User: What is the target?

Advisor: It is a DUF538 family protein from seed plants, possibly a single domain, and the binder is a nanobody. Every structure and binding verdict here comes from computation, not experiment.

User: Here are the sequences, each numbered sequentially.

Target: MSKLTEEIKSRAEIYHGDEVCQVKSKELLKEIALPNGLLPLKDIEECGYDRESGYVWLKQKKSYTHKFDKIGKLVSYANEVTALVEKGKIKKLSGVKTKELLLWISLNEIFVEDPSTGNITFKTPSGLYRSFPVSAFEIEDKSNVKEI

Starting nanobody: DVQLVESGGGLVQAGGSLRVSCAASGRTSSIYAMGWFRQAPGKEREFVAAILWKDDRTYYADSVKGRFTISRDSAKNTVYLQMNSLKPEDTAVYYCAAKPPEDYVFGRRPSFYDYWGQGTQVTVSS

Here is the predicted structure of the unmutated complex.
């Protein structure tokens, strides 16, 4: 086992169970200035976050495919999703795919380059990218209170 | 408050086995996770193993995985560490630790754990 992997494990904050992991994943996304609906996993068994390296993981019971209605896209989340996070960016993303036509294509980065644009970018390992409104990935988490 | 008392330490030959125990008493309803740490002379206290109190999910340091087993007896509020295939580098004082359910976070650093026992010496001779 590599020393770096053991150091990440030793530093990480670890959470068990869906309820706390749902809260903590949304808190993390807010902390790095990304929309809170990017990781709509179901039945999360465990999640962890090493603040020093930015390494995160989420383990769910089953893979799950989510439809982002505002953009009409299907995104598949594997049993384990891992990444390195930093302000405004998720990189080295593993376990996430989007459907383009008839093919599932891996995503390896998600980022907001310029917050003033209101856009978020999804990038594949091959360098192909697409941008969407940040609002398409926001969910209401305050007792259904609506802005007027 | 939770009180923790370790027992079962001793001298053992390399390749041998030993089981240490940690009995919890007091407000044991405030235990979320229990863990074992060890400290060799001149070194920092390091994580060995942990168990979540409710569902018995276990975690191990890579250096002991496959050799050590953490378990518990819920009726006795006791946690065990079965140590097999012992090596001289396993020589240390072994500490039992307990984590209350605050924030439902746990981890492998000593700072995650609020209650500690006095330790039990394990010595592995070559």
């Amino acid at each position: 086992m590599s020393k770096l992997t053991e150091e990440i494990k030793s530093r990480a904050e670890i959470y068990h169970g869906d309820e706390v992991c749902q809260v903590k994943s949304k808190e993390l996304l807010k902390e790095i200035a990304l929309p809170n609906g990017l990781l709509p996993l179901k039945d999360i068994e465990e999640c962890g976050y090493d603040r020093e390296s930015g390494y995160v993981w989420l383990k769910q019971k089953k893979s799950y495919t989510h439809k982002f209605d505002k953009i009409g896209k299907l995104v598949s989340y594997a049993n384990e999703v891992t990444a390195l996070v930093e302000k405004g960016k998720i990189k080295k993303l593993s376990g996430v795919k989007t459907k383009e036509l008839l093919l599932w294509i891996s995503l390896n980065e998600i980022f907001v380059e310029d917050p003033s644009t209101g856009n978020i970018t999804f990038k594949t390992p091959s360098g192909l990218y697409r941008s969407f409104p940040v609002s398409a990935f926001e969910i209401e988490d305050k007792s259904n209170v609506k802005e007027i | 408050d939770v009180q923790l008392v370790e027992s079962g330490g001793g001298l053992v030959q390399a390749g041998g086995s030993l089981r240490v125990s940690c009995a919890a008493s007091g407000r044991t309803s405030s235990i979320y996770a229990m863990g074992w740490f060890r400290q060799a002379p001149g070194k920092e206290r390091e994580f060995v193993a942990a168990i979540l109190w409710k569902d018995d999910r276990t975690y191990y340091a890579d250096s002991v995985k496959g050799r050590f087993t953490i378990s518990r007896d819920s009726a006795k509020n006791t946690v065990y560490l079965q140590m097999n295939s012992l090596k001289p580098e396993d020589t240390a004082v072994y500490y039992c630790a307990a984590k209350p359910p605050e924030d439902y976070v746990f981890g492998r650093r000593p700072s995650f754990y609020d209650y500690w026992g006095q330790g039990t010496q394990v010595t592995v001779s070559s």

Where is the site?

Advisor: It spans the target's helical residues Lys9 to Arg11 and the strand from Glu13 to His16, with Glu45 and Glu46 on another strand.

User: Tell me what the nanobody edits Arg57 to Asp, Tyr59 to Phe and Gly107 to Arg do to affinity.

Advisor: They lower predicted affinity. Neither version docks convincingly, so contacts cannot explain it. The starting design remains the template, meaning the best so far.

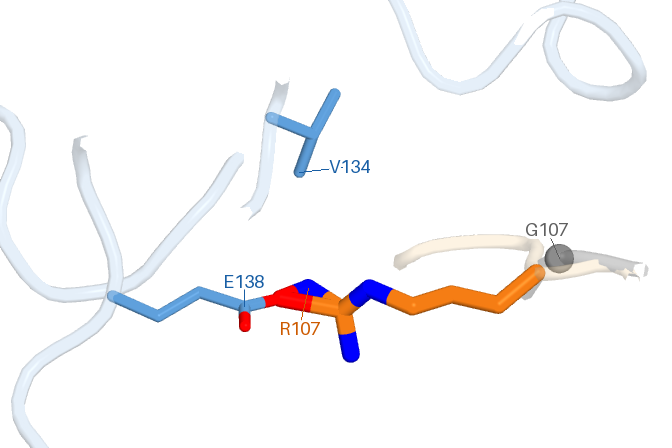
Gly107 to Arg near target Val134 and Glu138, old binder overlaid on the new pose, with old side chains gray, new orange and target residues blue. These views use one predicted model apiece and draw its polar contacts as dashes; the text goes by what most predictions agree on, which may be fewer bonds.

User: Is Leu52 to Ile, Arg57 to Asn and Tyr104 to Asn tighter or looser than the template?

Advisor: Looser, by prediction. These CDR2 and CDR3 edits also yield no reliable pose to interpret.

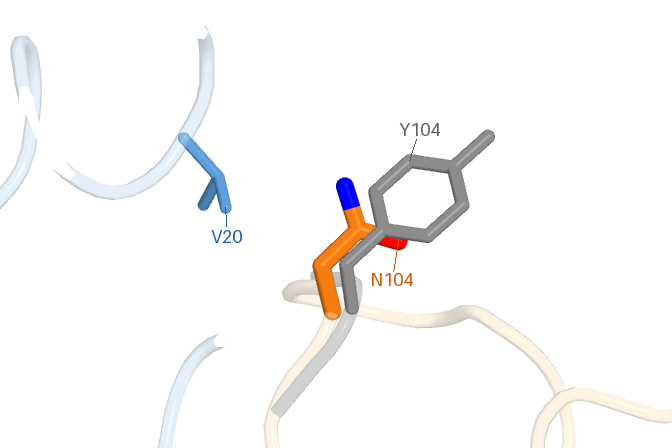
Tyr104 to Asn, with target Val20.

User: Good or bad for binding: Leu52 to Trp, Arg57 to Tyr and Arg108 to Glu?

Advisor: Very good, in the model, and a defined pose emerges. In CDR2, Trp52 rests against target His16, while Tyr57 touches His16 and Glu45 and hydrogen-bonds to Glu46. In CDR3, Glu108 meets target Lys9 and Ser10. Aromatic rings plausibly suit the histidine, and an acid the lysine, though no single edit can claim the gain. This becomes the template.

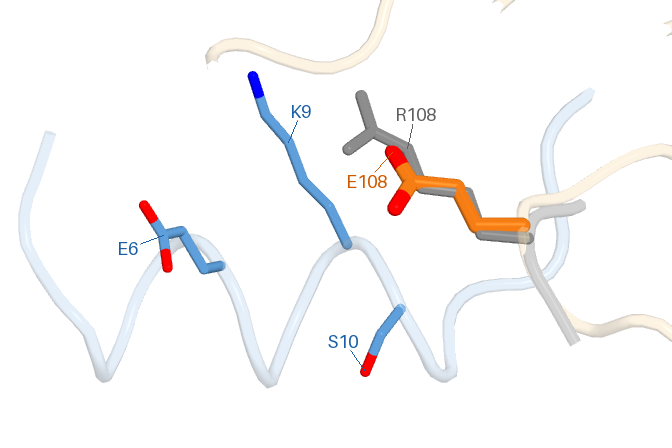
Arg108 to Glu, with target Glu6, Lys9 and Ser10.

User: Does Glu108 to Trp with Phe112 to Asp outperform the template?

Advisor: No, it is predicted to underperform badly, with no dependable pose. Glu108 gives up its charge beside target Lys9. Phe112 only grazes target Ala12 and Glu13 in the template, but an acid there might repel that glutamate.

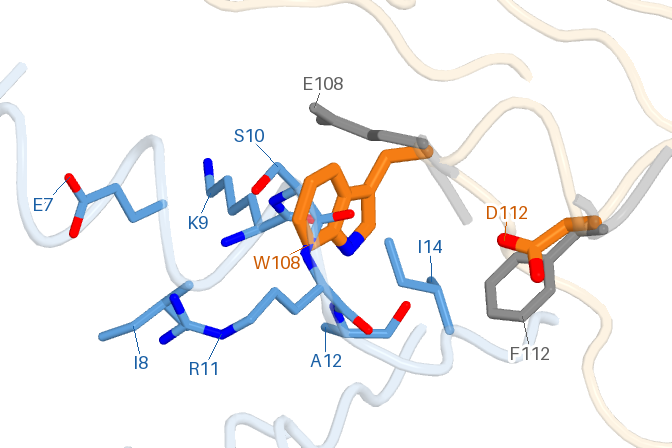
Glu108 to Trp and Phe112 to Asp, overlaid on the earlier pose near target Lys9, Ser10 and Ala12.

User: Is Tyr59 to Asn with Phe112 to Leu an upgrade or a downgrade?

Advisor: A steep predicted downgrade, and the docking turns uncertain. The template's Tyr59, in CDR2, lies against target Ile14 and Glu46. A small polar asparagine probably covers them poorly, though losing the Phe112 ring may contribute.

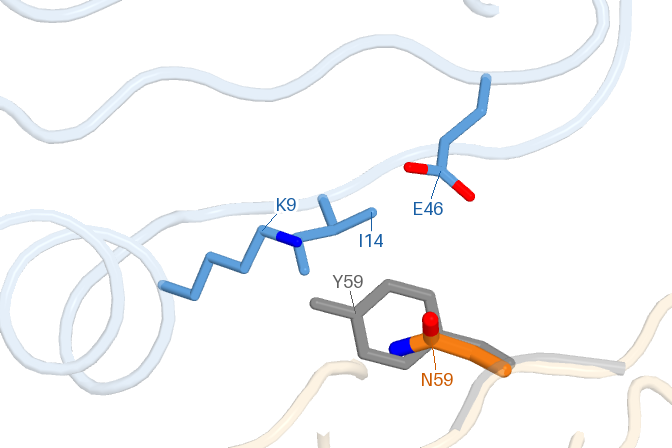
Tyr59 to Asn, overlaid on the earlier pose with target Lys9, Ile14 and Glu46.

User: What do Tyr57 to Ser and Glu108 to Tyr do to affinity?

Advisor: They sharply lower computed affinity and leave no credible pose. Serine keeps a hydroxyl but likely cannot reach target Glu46 or cover His16, and the acid beside Lys9 goes too.

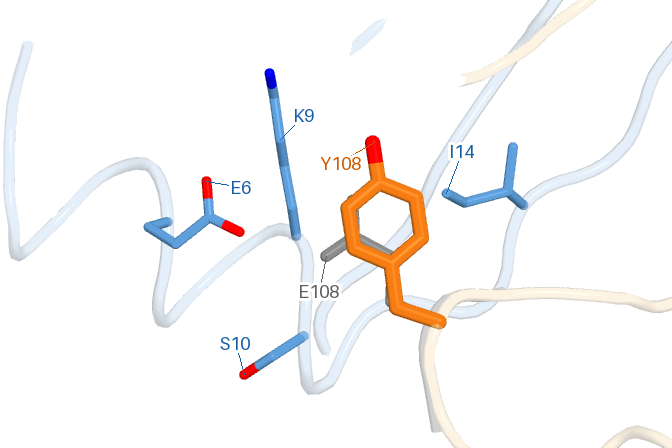
Glu108 to Tyr, with target Glu6, Lys9, Ser10 and Ile14.

User: Tighter or looser: Tyr57 to Arg, Phe106 to Leu and Glu108 to Arg?

Advisor: Much looser, as modelled, without a settled pose. The template's Phe106, in CDR3, leans on target Ile14 and forms a backbone hydrogen bond with it. Leucine could make that bond too, so the two restored arginines are plausible suspects, although the effects are inseparable.

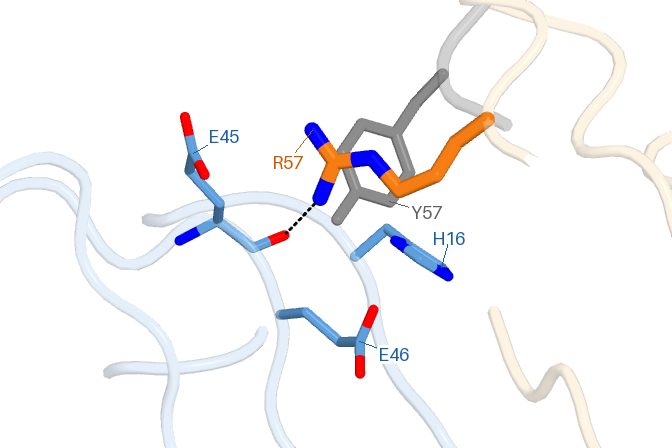
Tyr57 to Arg, with target His16, Glu45 and Glu46.

User: Are Asp55 to Thr and Tyr57 to Phe good or bad for binding?

Advisor: Very bad, the prediction says, and the pose becomes unreliable. The template's Asp55, in CDR2, hydrogen-bonds to target His16, and phenylalanine lacks the hydroxyl Tyr57 can offer Glu46. Disturbing both bonds may be what costs so much.

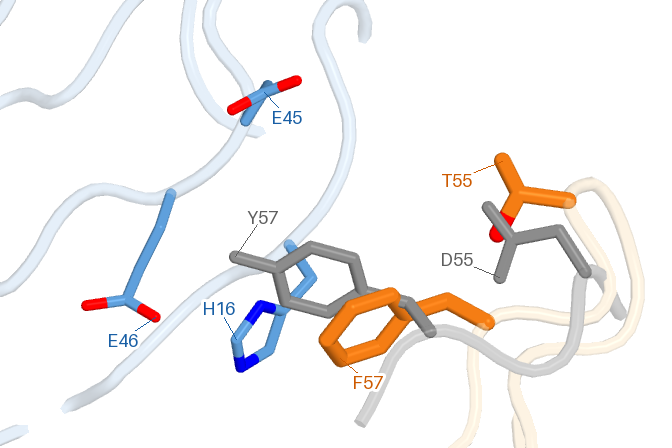
Asp55 to Thr and Tyr57 to Phe, with target His16, Glu45 and Glu46.

User: Does Asp56 to Gly with Phe106 to Ile beat the template?

Advisor: Yes, it is expected to bind better. Position 56 has no lasting target contact either way. Ile106 keeps the backbone bond to target Ile14 but loses the packing there, while Tyr57 now packs against Glu46 and Phe112 against Glu13. The loops may settle more snugly with smaller residues. Both edits join the template.

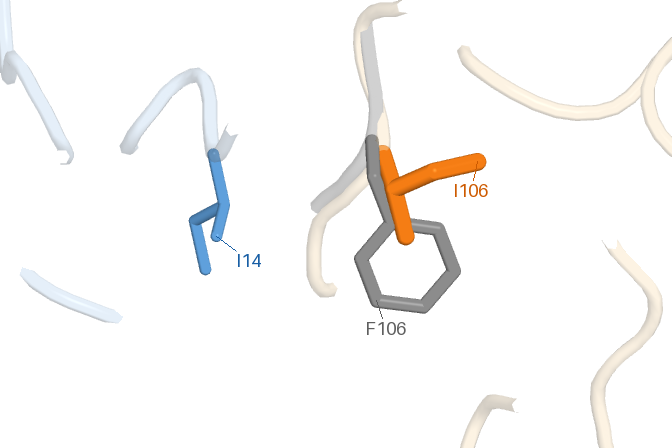
Phe106 to Ile, with target Ile14.

User: Upgrade or downgrade: Trp52 to Leu, Tyr57 to Arg and Ile106 to Phe?

Advisor: A large computed downgrade, with no trustworthy pose. Phe106 has been compatible with docking before, which points toward the loss of both rings on target His16. Arginine might seem suited to Glu45 and Glu46, but it does not rescue this variant.

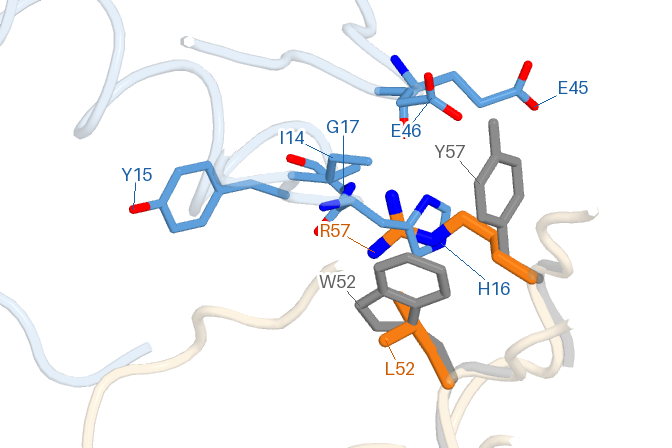
Trp52 to Leu and Tyr57 to Arg, overlaid on the earlier pose with target His16, Glu45 and Glu46.

User: Tell me what Asp55 to Thr, Tyr59 to Arg and Asp103 to Gln do to affinity.

Advisor: Predicted affinity falls steeply, and no clear pose survives. Asp103, in CDR3, only brushes target Tyr15 and Lys24. The likelier costs are disturbing Asp55's bond to His16 and removing Tyr59's ring from Ile14.

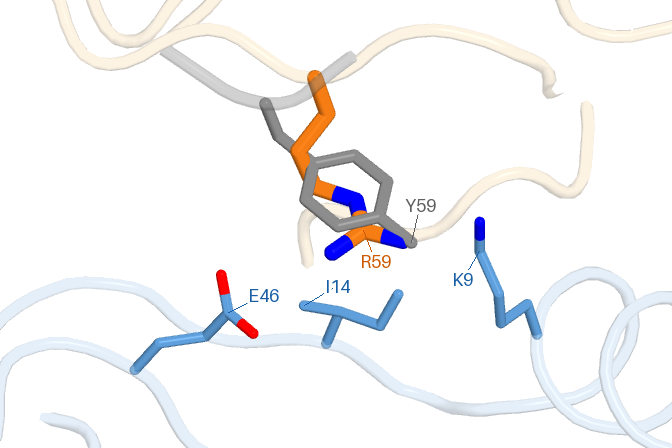
Tyr59 to Arg, with target Lys9, Ile14 and Glu46.

User: Is Tyr57 to Trp with Glu108 to Arg tighter or looser?

Advisor: Far looser in the prediction, although it still docks. Trp57 keeps target His16 but loses Glu45 and Glu46, hydrogen bond included, and Asp55 stops packing on His16. Arg108 gains a salt bridge to target Glu6 but sits near the positive Lys9, while the binder's Asp62 ends up near the negative Glu6. The new bridge apparently cannot offset all this.

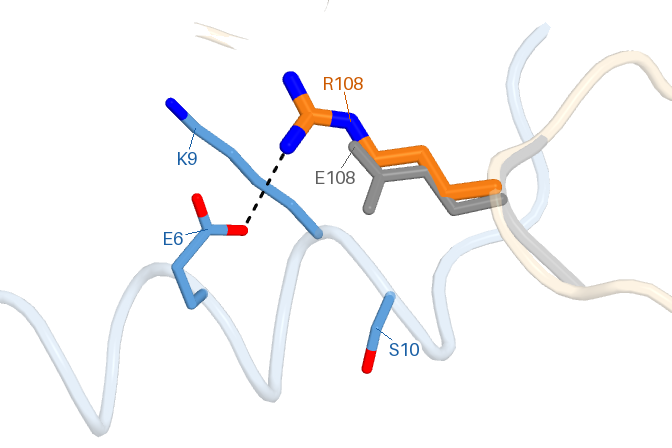
Glu108 to Arg, with target Glu6, Lys9 and Ser10.

User: Good or bad: Asp103 to Pro and Tyr104 to Lys?

Advisor: Good for modelled binding. Pro103 makes no lasting contact, and Lys104 only skims target Tyr15 and Val20, where Tyr104 had packed against Val20 and Ile148. Ile106, however, now packs against Ile14. Proline may stiffen CDR3 helpfully, but contacts alone do not explain the gain. The template takes both edits.

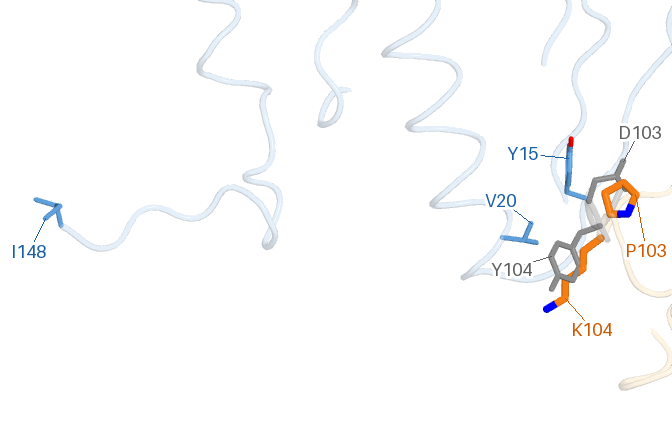
Asp103 to Pro and Tyr104 to Lys, with target Tyr15, Val20 and Ile148.

User: Does Tyr57 to Ile with Glu108 to Met outperform the template?

Advisor: No, its predicted binding is far weaker and its placement uncertain. These nonpolar side chains can neither hydrogen-bond to target Glu46 nor complement Lys9's charge, which may explain it.

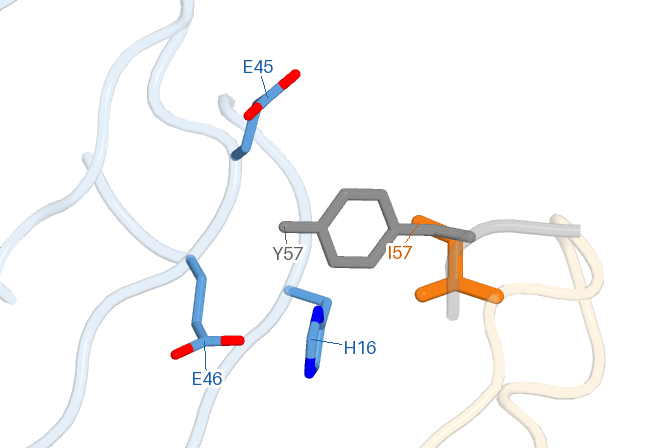
Tyr57 to Ile, with target His16, Glu45 and Glu46.

User: Upgrade or downgrade: Tyr32 to His, Val105 to Phe and Gly107 to Phe?

Advisor: A major downgrade, as computed, with no convincing pose. In the template, CDR1's Tyr32 just grazes target His16, Val105 fits against Glu13 and Tyr15, and Gly107 skims Ala12 and Ile14. Two added rings could crowd CDR3 off that strand.

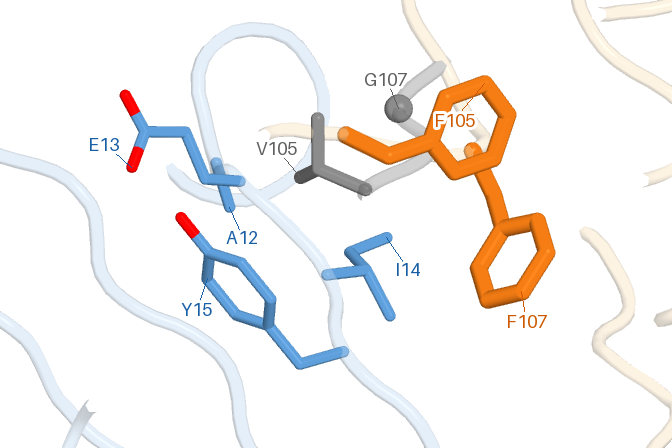
Val105 to Phe and Gly107 to Phe, overlaid on the earlier pose with target Ala12 to Tyr15.

User: What do Tyr57 to Gln, Ile106 to Ala and Arg109 to Gln do to affinity?

Advisor: They greatly reduce expected affinity, and the pose is in doubt. Tyr57's ring leaves target His16, alanine offers Ile14 less surface, and CDR3's Arg109, which rests against Arg11, is shortened. Lost packing at any of these could be responsible.

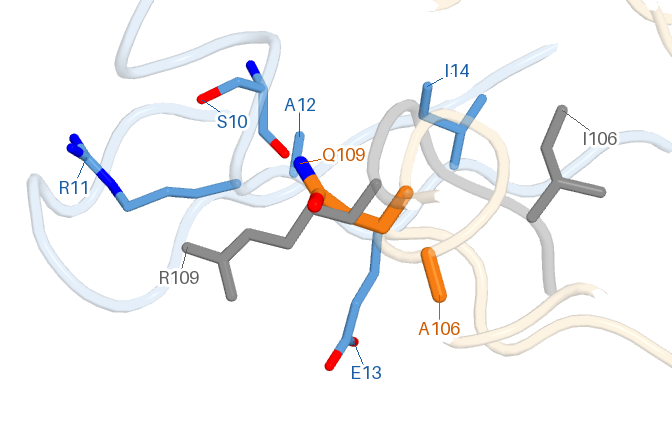
Ile106 to Ala and Arg109 to Gln, overlaid on the earlier pose with target Arg11 and Ile14.

User: Which design is best overall?

Advisor: It is the template from the Pro103 and Lys104 round, which also carries Trp52, Gly56, Tyr57, Ile106 and Glu108. It has a confident modelled interface and far better predicted binding than the start.

Its sequence: DVQLVESGGGLVQAGGSLRVSCAASGRTSSIYAMGWFRQAPGKEREFVAAIWWKDGYTYYADSVKGRFTISRDSAKNTVYLQMNSLKPEDTAVYYCAAKPPEPKVIGERPSFYDYWGQGTQVTVSS

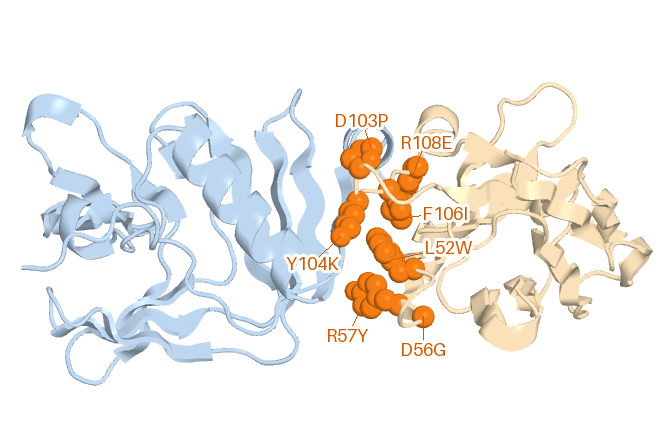
The whole final complex, target pale blue and binder pale orange, with side chains that differ from the start as orange spheres.

User: So what does this target want?

Advisor: The predictions favor aromatic CDR2 residues across the target's strands: Trp52 on Ile14, Tyr15 and His16, Tyr59 on Ile14 and Glu46, and Tyr57 on His16, Glu45 and Glu46. They also favor hydrogen bonds from Asp55 to His16 and Tyr57 to Glu46. Every variant replacing Tyr57 fares much worse, though always alongside other edits.

In CDR3, they favor modest nonpolar side chains at Val105 and Ile106, the latter backbone-bonded to target Ile14, with Arg109 against Arg11 and Phe112 against Glu13. Target Lys9 appears to suit acids, with Glu108 alongside and framework Asp62 forming a salt bridge.

The modelled results argue against stripping the CDR2 rings, disturbing those hydrogen bonds, removing the acid at 108, or adding bulk at 105 and 107.